The target is an ArsR family transcriptional regulator from Pseudonocardiaceae.

Target sequence: METDELGRLLFGRPCRLKLALWILDHPQRRFYQSEPPSDVIAQSAVGVELRRLASLGMLTESSGKERRRIYYDRTDSSLWSIIEAARRSLER

Starting nanobody (VHH), numbered sequentially along the chain: EVQLVESGGGLVQAGESLRLSCAASGSLSSMNTYGWYRQPPGKQREGVAAIWSNGNTAYAESVKGRFAISKANAKNTVYLQMNSLRPEDTAVYYCKVTRGVRRYWGQGTQVTVSS

Backbone model:
């Protein structure tokens, strides 16, 4: 089973698993909204999907000091363990 | 499969530079994320730098302005240029590459920075 198929079947959209994995693989907890590459998620969808994760408590949103970028921080939510479990199932 | 081999570690004095290399046995052009992580003595492994397929980079705050990640797809190699090294940069440095969900790790290379 491929990542896109698991993302579609389990999370409803392929980009949801890919985006969550990208966030987990980021070297810092903080990233800005447009930072994910287009092969992970289309820029037209990234804002909506990041807000969904924030509503789940998986991210916190903040304005940058410059007020020109929206930043998110990955939280310690236990829901991240679901993403790791999905990754492990595909690594097998 | 992808195998990763790090090199370039060693013992240096504070303020000096090192360049780490990570040679891959597979094509790097097919990878999604390229990164460097480090494990300081007695601490958990932490992210240092990443470079994505689109060329964007990200760095831990503690290394911004001193470290630079790059990749050379023609050589199947990822680099970490480490300038202005400090004793707190002492760690085992690991190369990490992802392809989809799969994570590939190098064996690590020791960097020791003496004062």
């Amino acid at each position: 089973m491929e990542t896109d198929e698991l993302g579609r079947l389990l999370f409803g959209r392929p980009c949801r698993l890919k985006l969550a994995l990208w966030i987990l693989d980021h070297p810092q907890r903080r990233f800005y909204q447009s930072e994910p590459p287009s092969d992970v998620i289309a820029q037209s969808a990234v804002g909506v999907e990041l807000r969904r994760l924030a509503s789940l408590g998986m991210l916190t949103e903040s304005s940058g000091k410059e007020r020109r970028r929206i930043y998110y921080d990955r939280t310690d939510s236990s829901l991240w363990s679901i993403i790791e479990a999905a990754r492990r199932s595909l690594e097998r | 499969e992808v195998q990763l081999v790090e090199s370039g570690g060693g013992l240096v004095q504070a303020g000096e530079s090192l360049r780490l290399s990570c040679a891959a046995s597979g094509s790097l052009s097919s990878m999604n994320t390229y990164g460097w992580y480090r494990q300081p003595p007695g601490k958990q492994r932490e992210g240092v730098a990443a470079i994505w397929s689109n060329g964007n980079t990200a760095y831990a705050e503690s290394v911004k302005g001193r470290f630079a990640i790059s990749k050379a797809n023609a050589k199947n190699t990822v680099y970490l240029q480490m300038n202005s090294l400090r004793p707190e940069d002492t760690a085992v440095y690991y190369c990490k590459v992802t392809r989809g969900v799969r994570r590939y790790w190098g064996q690590g290379t020791q960097v020791t920075v003496s004062s």

All structures and effects on binding described here come from computational prediction, and none has been measured in a laboratory.

The first variant combines A50L and W52Y in CDR2 with R102W in CDR3, and it scores far below the starting design. In the starting nanobody, Ala50 rests against the target's Pro27, Trp52 lies against the target's Trp22, His26 and Pro37, and Arg102 leans on the target's Glu91. The variant yields no reliable binding pose, so its new contacts cannot be read. Leucine may crowd Pro27, or tryptophan may be a poor substitute for a positive side chain beside a glutamate, but the three effects cannot be separated. The starting design remains the baseline.

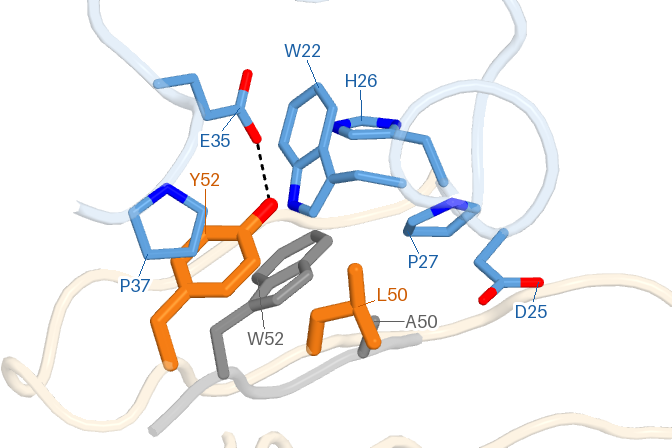
W52Y and A50L near the target's Trp22, His26, Pro27 and Pro37, with old side chains in gray, new ones in orange and target residues in blue. Here and below, any dashes link polar atoms that lie close in one sampled model; the text counts only contacts that most of the models share.

A58D in CDR2, together with V101H and R103N in CDR3, is expected to reduce affinity sharply. In the baseline, Ala58 touches the target's Pro27. Val101 sits among the target's Thr3, Leu21, Arg87 and Leu90, with its backbone hydrogen-bonded to Arg87, and Arg103 forms salt bridges with the target's Glu84 and Glu91. Again the model cannot place the nanobody with confidence. The variant puts a charge beside a proline ring, enlarges an enclosed side chain and removes a positive charge from between glutamates. Any of these could be costly, and all are dropped.

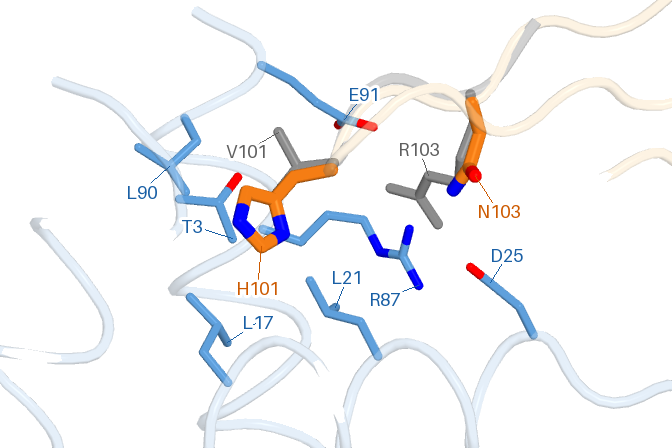
V101H and R103N, laid onto the baseline pose, near the target's Thr3, Leu21, Arg87, Leu90 and Glu91.

With W52F alone, the nanobody scores far above the baseline. Phe52 keeps the contacts that tryptophan made with the target's Trp22 and His26 and gives up the one with Pro37. Losing a contact does not by itself explain such a large gain. One reading is that the smaller, entirely nonpolar ring fits the target's aromatic side chains more comfortably than the bulky indole does. W52F is carried forward in the new baseline.

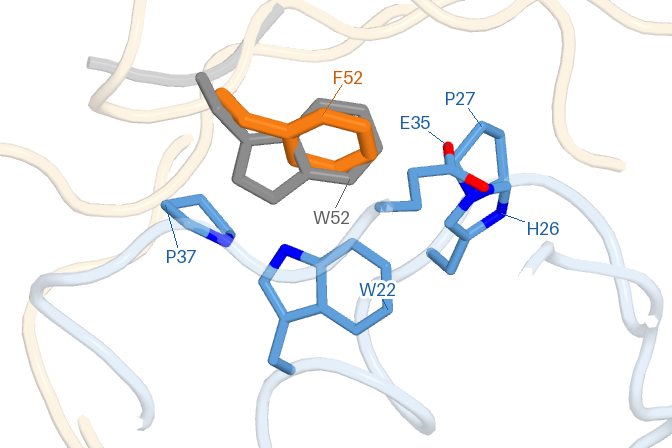
W52F beside the target's Trp22, His26, Pro27 and Pro37.

Changing CDR2 with F52N, S53P and A58V gives a variant that scores far below the baseline. No dependable pose emerges, so only the baseline contacts offer clues. Asparagine removes the ring that lay against the target's Trp22 and His26. Proline lacks the hydroxyl of Ser53, which hydrogen-bonds to the target's Asp39, and it also restricts the backbone. Valine adds bulk where Ala58 meets the target's Pro27. The loss cannot be assigned to any one mutation, and none is kept.

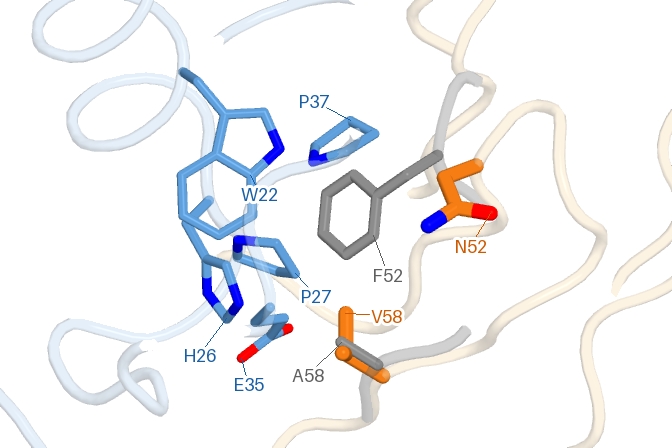
A58V and F52N near the target's Trp22, His26, Pro27 and Pro37.

V101G, in CDR3, is expected to enhance affinity. In the baseline, Val101 presses against the target's Thr3, Arg87, Leu90 and Glu91 and makes a backbone hydrogen bond to Arg87. Glycine only grazes this surface, but its neighbors engage more closely. The backbone of the nanobody's Gly100 now hydrogen-bonds to the target's Thr3, while Arg102 gains a salt bridge with the target's Glu2 and settles against Leu90. Removing the side chain probably gives the loop the room or flexibility to seat itself better. Gly101 joins the baseline.

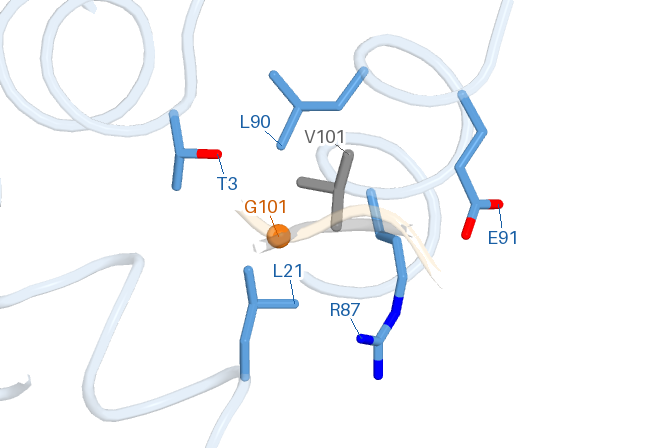
V101G among the target's Thr3, Leu21, Arg87, Leu90 and Glu91.

One position earlier in the loop, G100T scores below the baseline. Thr100 makes the same backbone hydrogen bond to the target's Thr3 as glycine does, so the contacts do not account for the drop. Threonine branches right next to the backbone and may suit the shape of this loop less well. Gly100 stays.

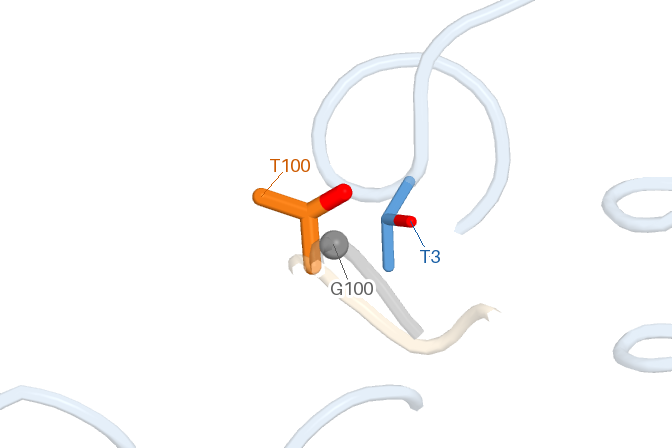
G100T next to the target's Thr3.

G100D leaves the expected affinity essentially unchanged. Asp100 preserves the backbone hydrogen bond to the target's Thr3, and its carboxylate comes close to the like charge of the target's Glu2 with no evident net penalty. Position 100 can therefore carry a side chain, which suggests that the trouble with threonine is its shape more than its size. The baseline keeps glycine.

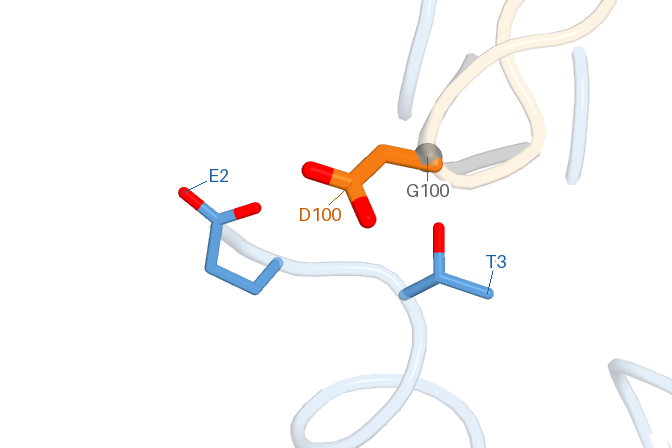
G100D near the target's Glu2 and Thr3.

The CDR3 mutation R103G is expected to reduce affinity. Arg103 lies along the target's Arg87 and Glu91 and forms salt bridges with Glu84 and Glu91, whereas glycine retains only the backbone hydrogen bond to Glu91. The mutation does remove a positive charge from beside Arg87, but the nanobody's Lys96 now comes near that residue instead. The salt bridges and packing appear to be worth more than the repulsion that accompanies them, and Arg103 is retained.

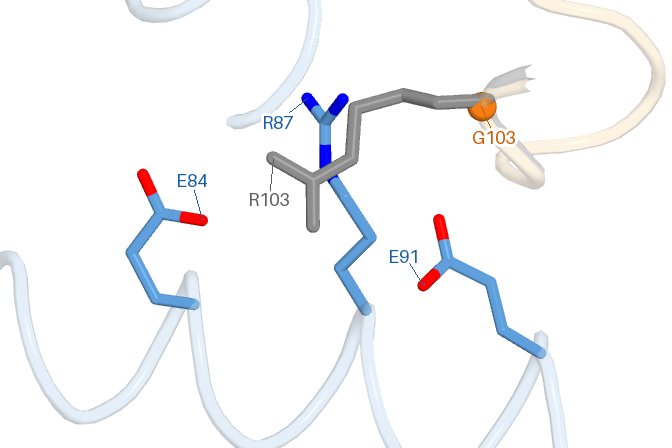
R103G beside the target's Glu84, Arg87 and Glu91.

R99K, also in CDR3, scores about level with the baseline. Neither arginine nor lysine makes a persistent contact with the target from this position. An exchange that keeps the charge and lies away from the contact surface has little to alter, and it is not adopted.

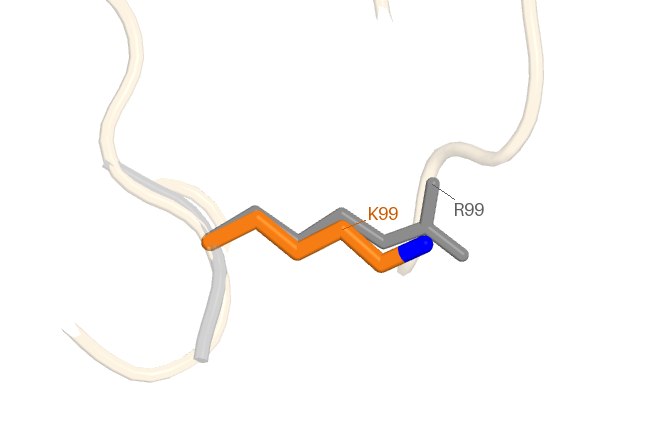
R99K, with no target residue close enough to be drawn.

Introducing G101L is expected to reduce affinity greatly. Where glycine barely meets the target, Leu101 makes contact with the target's Thr3 and Lys18, but the neighboring residues lose their hold. The nanobody's Gly100 no longer hydrogen-bonds to Thr3, and Arg102 loses both its salt bridge with the target's Glu2 and a hydrogen bond to the backbone of Leu90. This is largely the reverse of V101G, and it supports the idea that a side chain here displaces the loop. The baseline keeps Gly101.

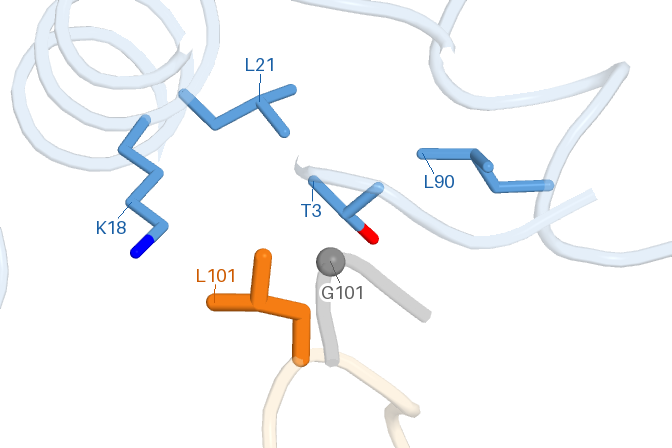
G101L among the target's Thr3, Lys18, Leu21 and Leu90.

A variant carrying N54D and Y59I in CDR2 and G100D in CDR3 scores above the baseline. Asp54 rests on the target's Pro37, as asparagine did. Tyr59 brushed the target's Pro27 and Gln28, and Ile59 brushes only Gln28. Asp100 keeps the backbone hydrogen bond to the target's Thr3 and adds one from its side chain, although it sits near the target's Glu2 and Arg102 loses its salt bridge to that residue. G100D alone was neutral on this same baseline, so the gain presumably needs at least one of the CDR2 mutations, but the contacts do not reveal which. All three are carried forward.

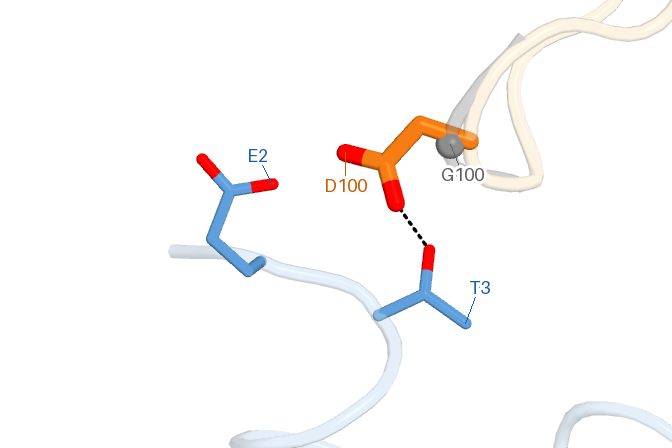
G100D, one of this variant's three mutations, near the target's Glu2 and Thr3.

The charge-preserving mutation R103K scores below the new baseline. Lys103 keeps the salt bridge with the target's Glu84, the contact with Arg87 and the backbone hydrogen bond to Glu91, but it does not form the salt bridge with Glu91. The nanobody's Arg102 also loses a hydrogen bond to the backbone of the target's Met1. Positive charge alone thus seems insufficient, probably because arginine's longer reach and broad guanidinium group can engage both glutamates at once. Arg103 stays.

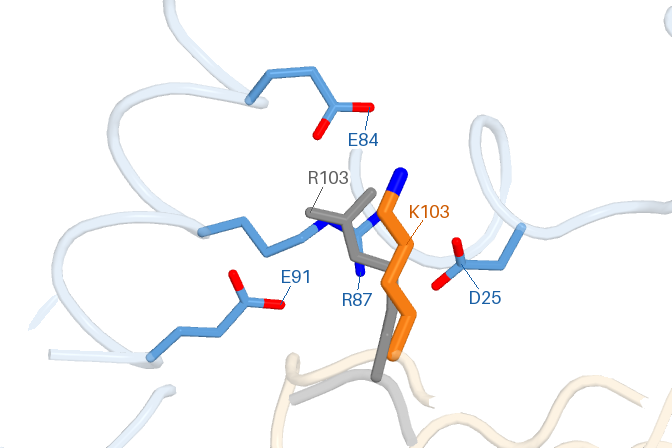
R103K near the target's Glu84, Arg87 and Glu91.

In CDR2, S53I is expected to reduce affinity by a wide margin. Ser53 hydrogen-bonds to the target's Asp39, while isoleucine merely lies against Asp39 and Pro37. A carboxylate that trades a hydrogen-bond donor for a hydrocarbon neighbor is poorly satisfied, and the added packing apparently falls well short of compensating. The serine is kept.

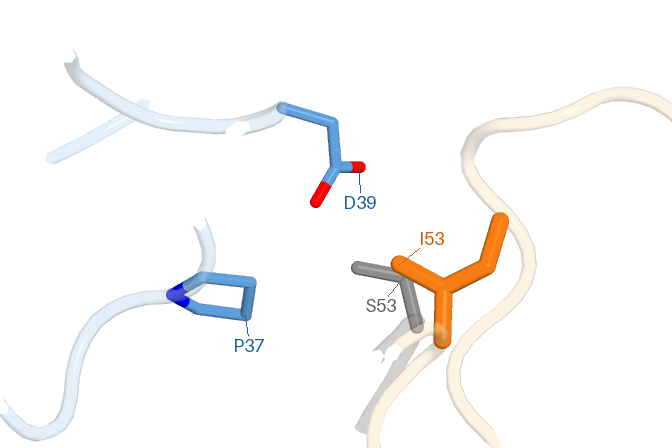
S53I against the target's Pro37 and Asp39.

T98A, in CDR3, has no appreciable effect on predicted affinity. Thr98 hydrogen-bonds to the target's Asp25, which alanine hardly reaches, and the nanobody's Arg102 also loses its bond to the backbone of the target's Met1. Neither interaction seems essential. In the baseline, Asp25 also forms a salt bridge with the nanobody's Lys96 and accepts a hydrogen bond at its backbone from framework Tyr37, which may make the threonine dispensable. The baseline is unchanged.

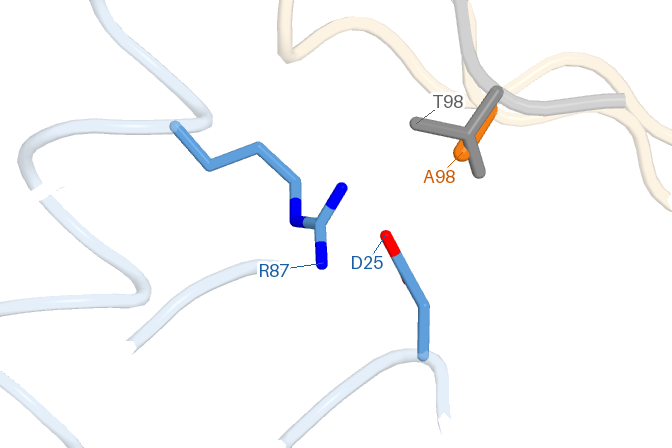
T98A near the target's Asp25 and Arg87.

With D54F, the nanobody scores below the baseline. Phe54 maintains the contact with the target's Pro37 and extends to Asp39, so it touches more of the target than aspartate does. The likely difficulty is that a large nonpolar ring makes a poor neighbor for an acidic loop, and it may hinder the solvation of Asp39. Asp54 remains.

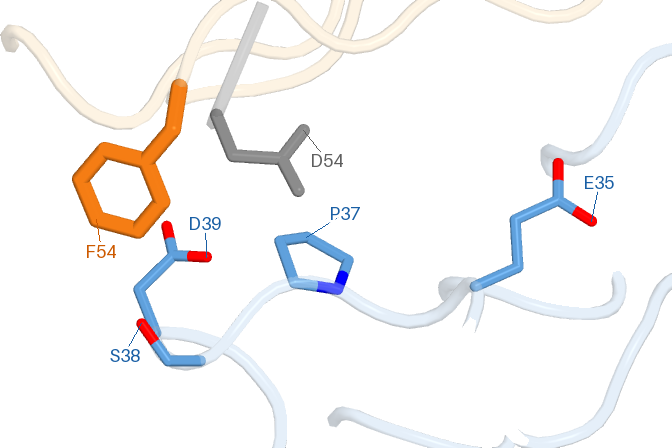
D54F beside the target's Glu35, Pro37, Ser38 and Asp39.

I59Q scores roughly the same as the baseline. Ile59 only skims the target's Gln28, whereas Gln59 makes a backbone hydrogen bond to it, and the nanobody's Arg103 gains contact with the target's Glu91. These additions bring no clear benefit. Position 59 appears to lie at the edge of the interface and to accept either a polar or a nonpolar side chain. Isoleucine is retained.

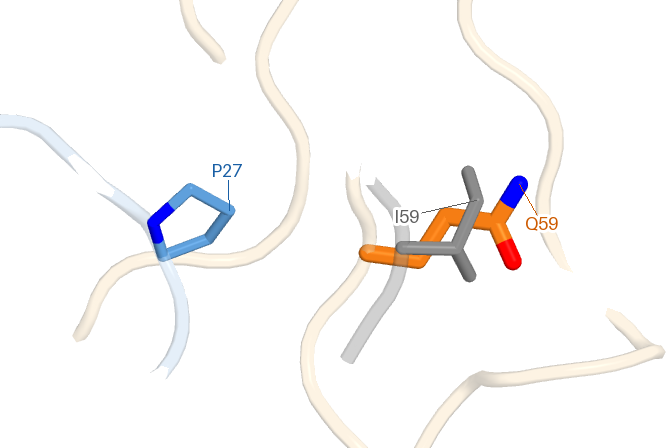
I59Q near the target's Pro27.

D54V is expected to reduce affinity. Val54 rests on the target's Pro37 just as aspartate does. Elsewhere, the nanobody's Phe52 gains a contact with Pro37 and Asn56 hydrogen-bonds to the backbone of the target's Glu35, so the contacts give no obvious reason for the loss. Since both valine and phenylalanine fare worse here, the position probably prefers a small polar residue, perhaps for exposure to solvent or for the shape of the CDR2 turn. The mutation is discarded.

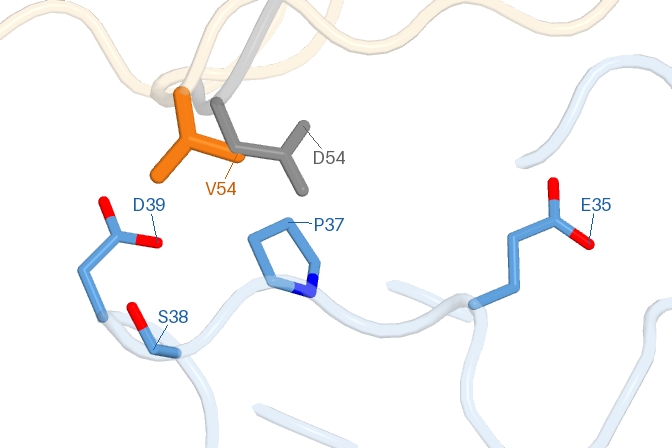
D54V beside the target's Glu35, Pro37, Ser38 and Asp39.

G101V restores the starting residue at this position and scores far below the baseline. Val101 again nestles against the target's Thr3, Leu21 and Leu90 and recovers its backbone hydrogen bond to Arg87. At the same time, the nanobody's Asp100 loses its backbone hydrogen bond to Thr3, and Arg102 loses its bonds to the backbones of the target's Met1 and Leu90. As with leucine, the contacts of one side chain seem to come at the expense of the surrounding loop. Gly101 stays.

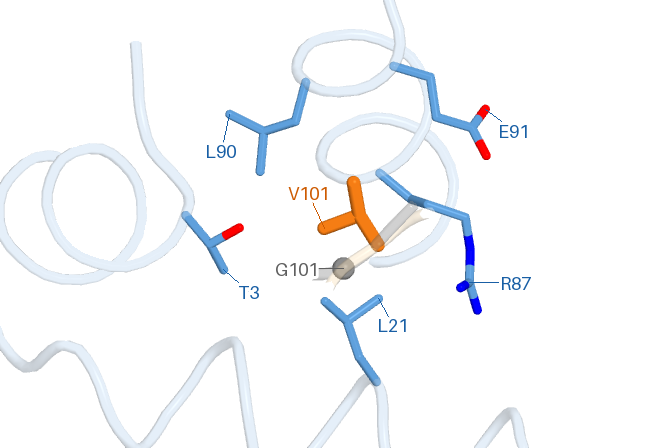
G101V among the target's Thr3, Leu21, Arg87, Leu90 and Glu91.

The best design overall carries W52F, N54D, Y59I, G100D and V101G. It scores far above the starting nanobody, and its interface is predicted with confidence.

Final sequence: EVQLVESGGGLVQAGESLRLSCAASGSLSSMNTYGWYRQPPGKQREGVAAIFSDGNTAIAESVKGRFAISKANAKNTVYLQMNSLRPEDTAVYYCKVTRDGRRYWGQGTQVTVSS

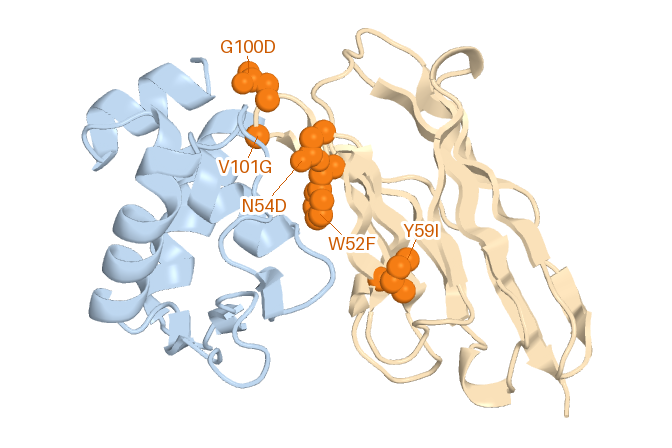
The final complex, with the target in pale blue, the nanobody in pale orange and the side chains that differ from the start as orange spheres.

For this target, the predictions favor a CDR2 with a compact aromatic ring at position 52, where phenylalanine meets the target's Trp22 and His26. They favor a small hydrogen-bond donor at 53 for the target's Asp39 and a small polar residue at 54 beside Pro37. Alanines at 50 and 58 lie against the target's Pro27, though larger residues there were tried only alongside other mutations. The nanobody's Tyr37 and Lys96 hold the target's Asp25, Asn56 hydrogen-bonds to its Tyr32 and Met31 touches its Asp39, but none of these nanobody positions was varied.

In CDR3, the predictions favor glycine at 101, which appears to let residue 100 reach the target's Thr3 and Arg102 reach the backbone of Leu90. Position 100 accepts glycine or aspartate, and 103 is best served by an arginine that spans the target's Glu84 and Glu91. Positions 59, 98 and 99 tolerate the substitutions tried. The changes to avoid, by these predictions, are hydrophobic side chains at 53, 54 and 101, threonine at 100 and shorter replacements for Arg103, even one that keeps the charge.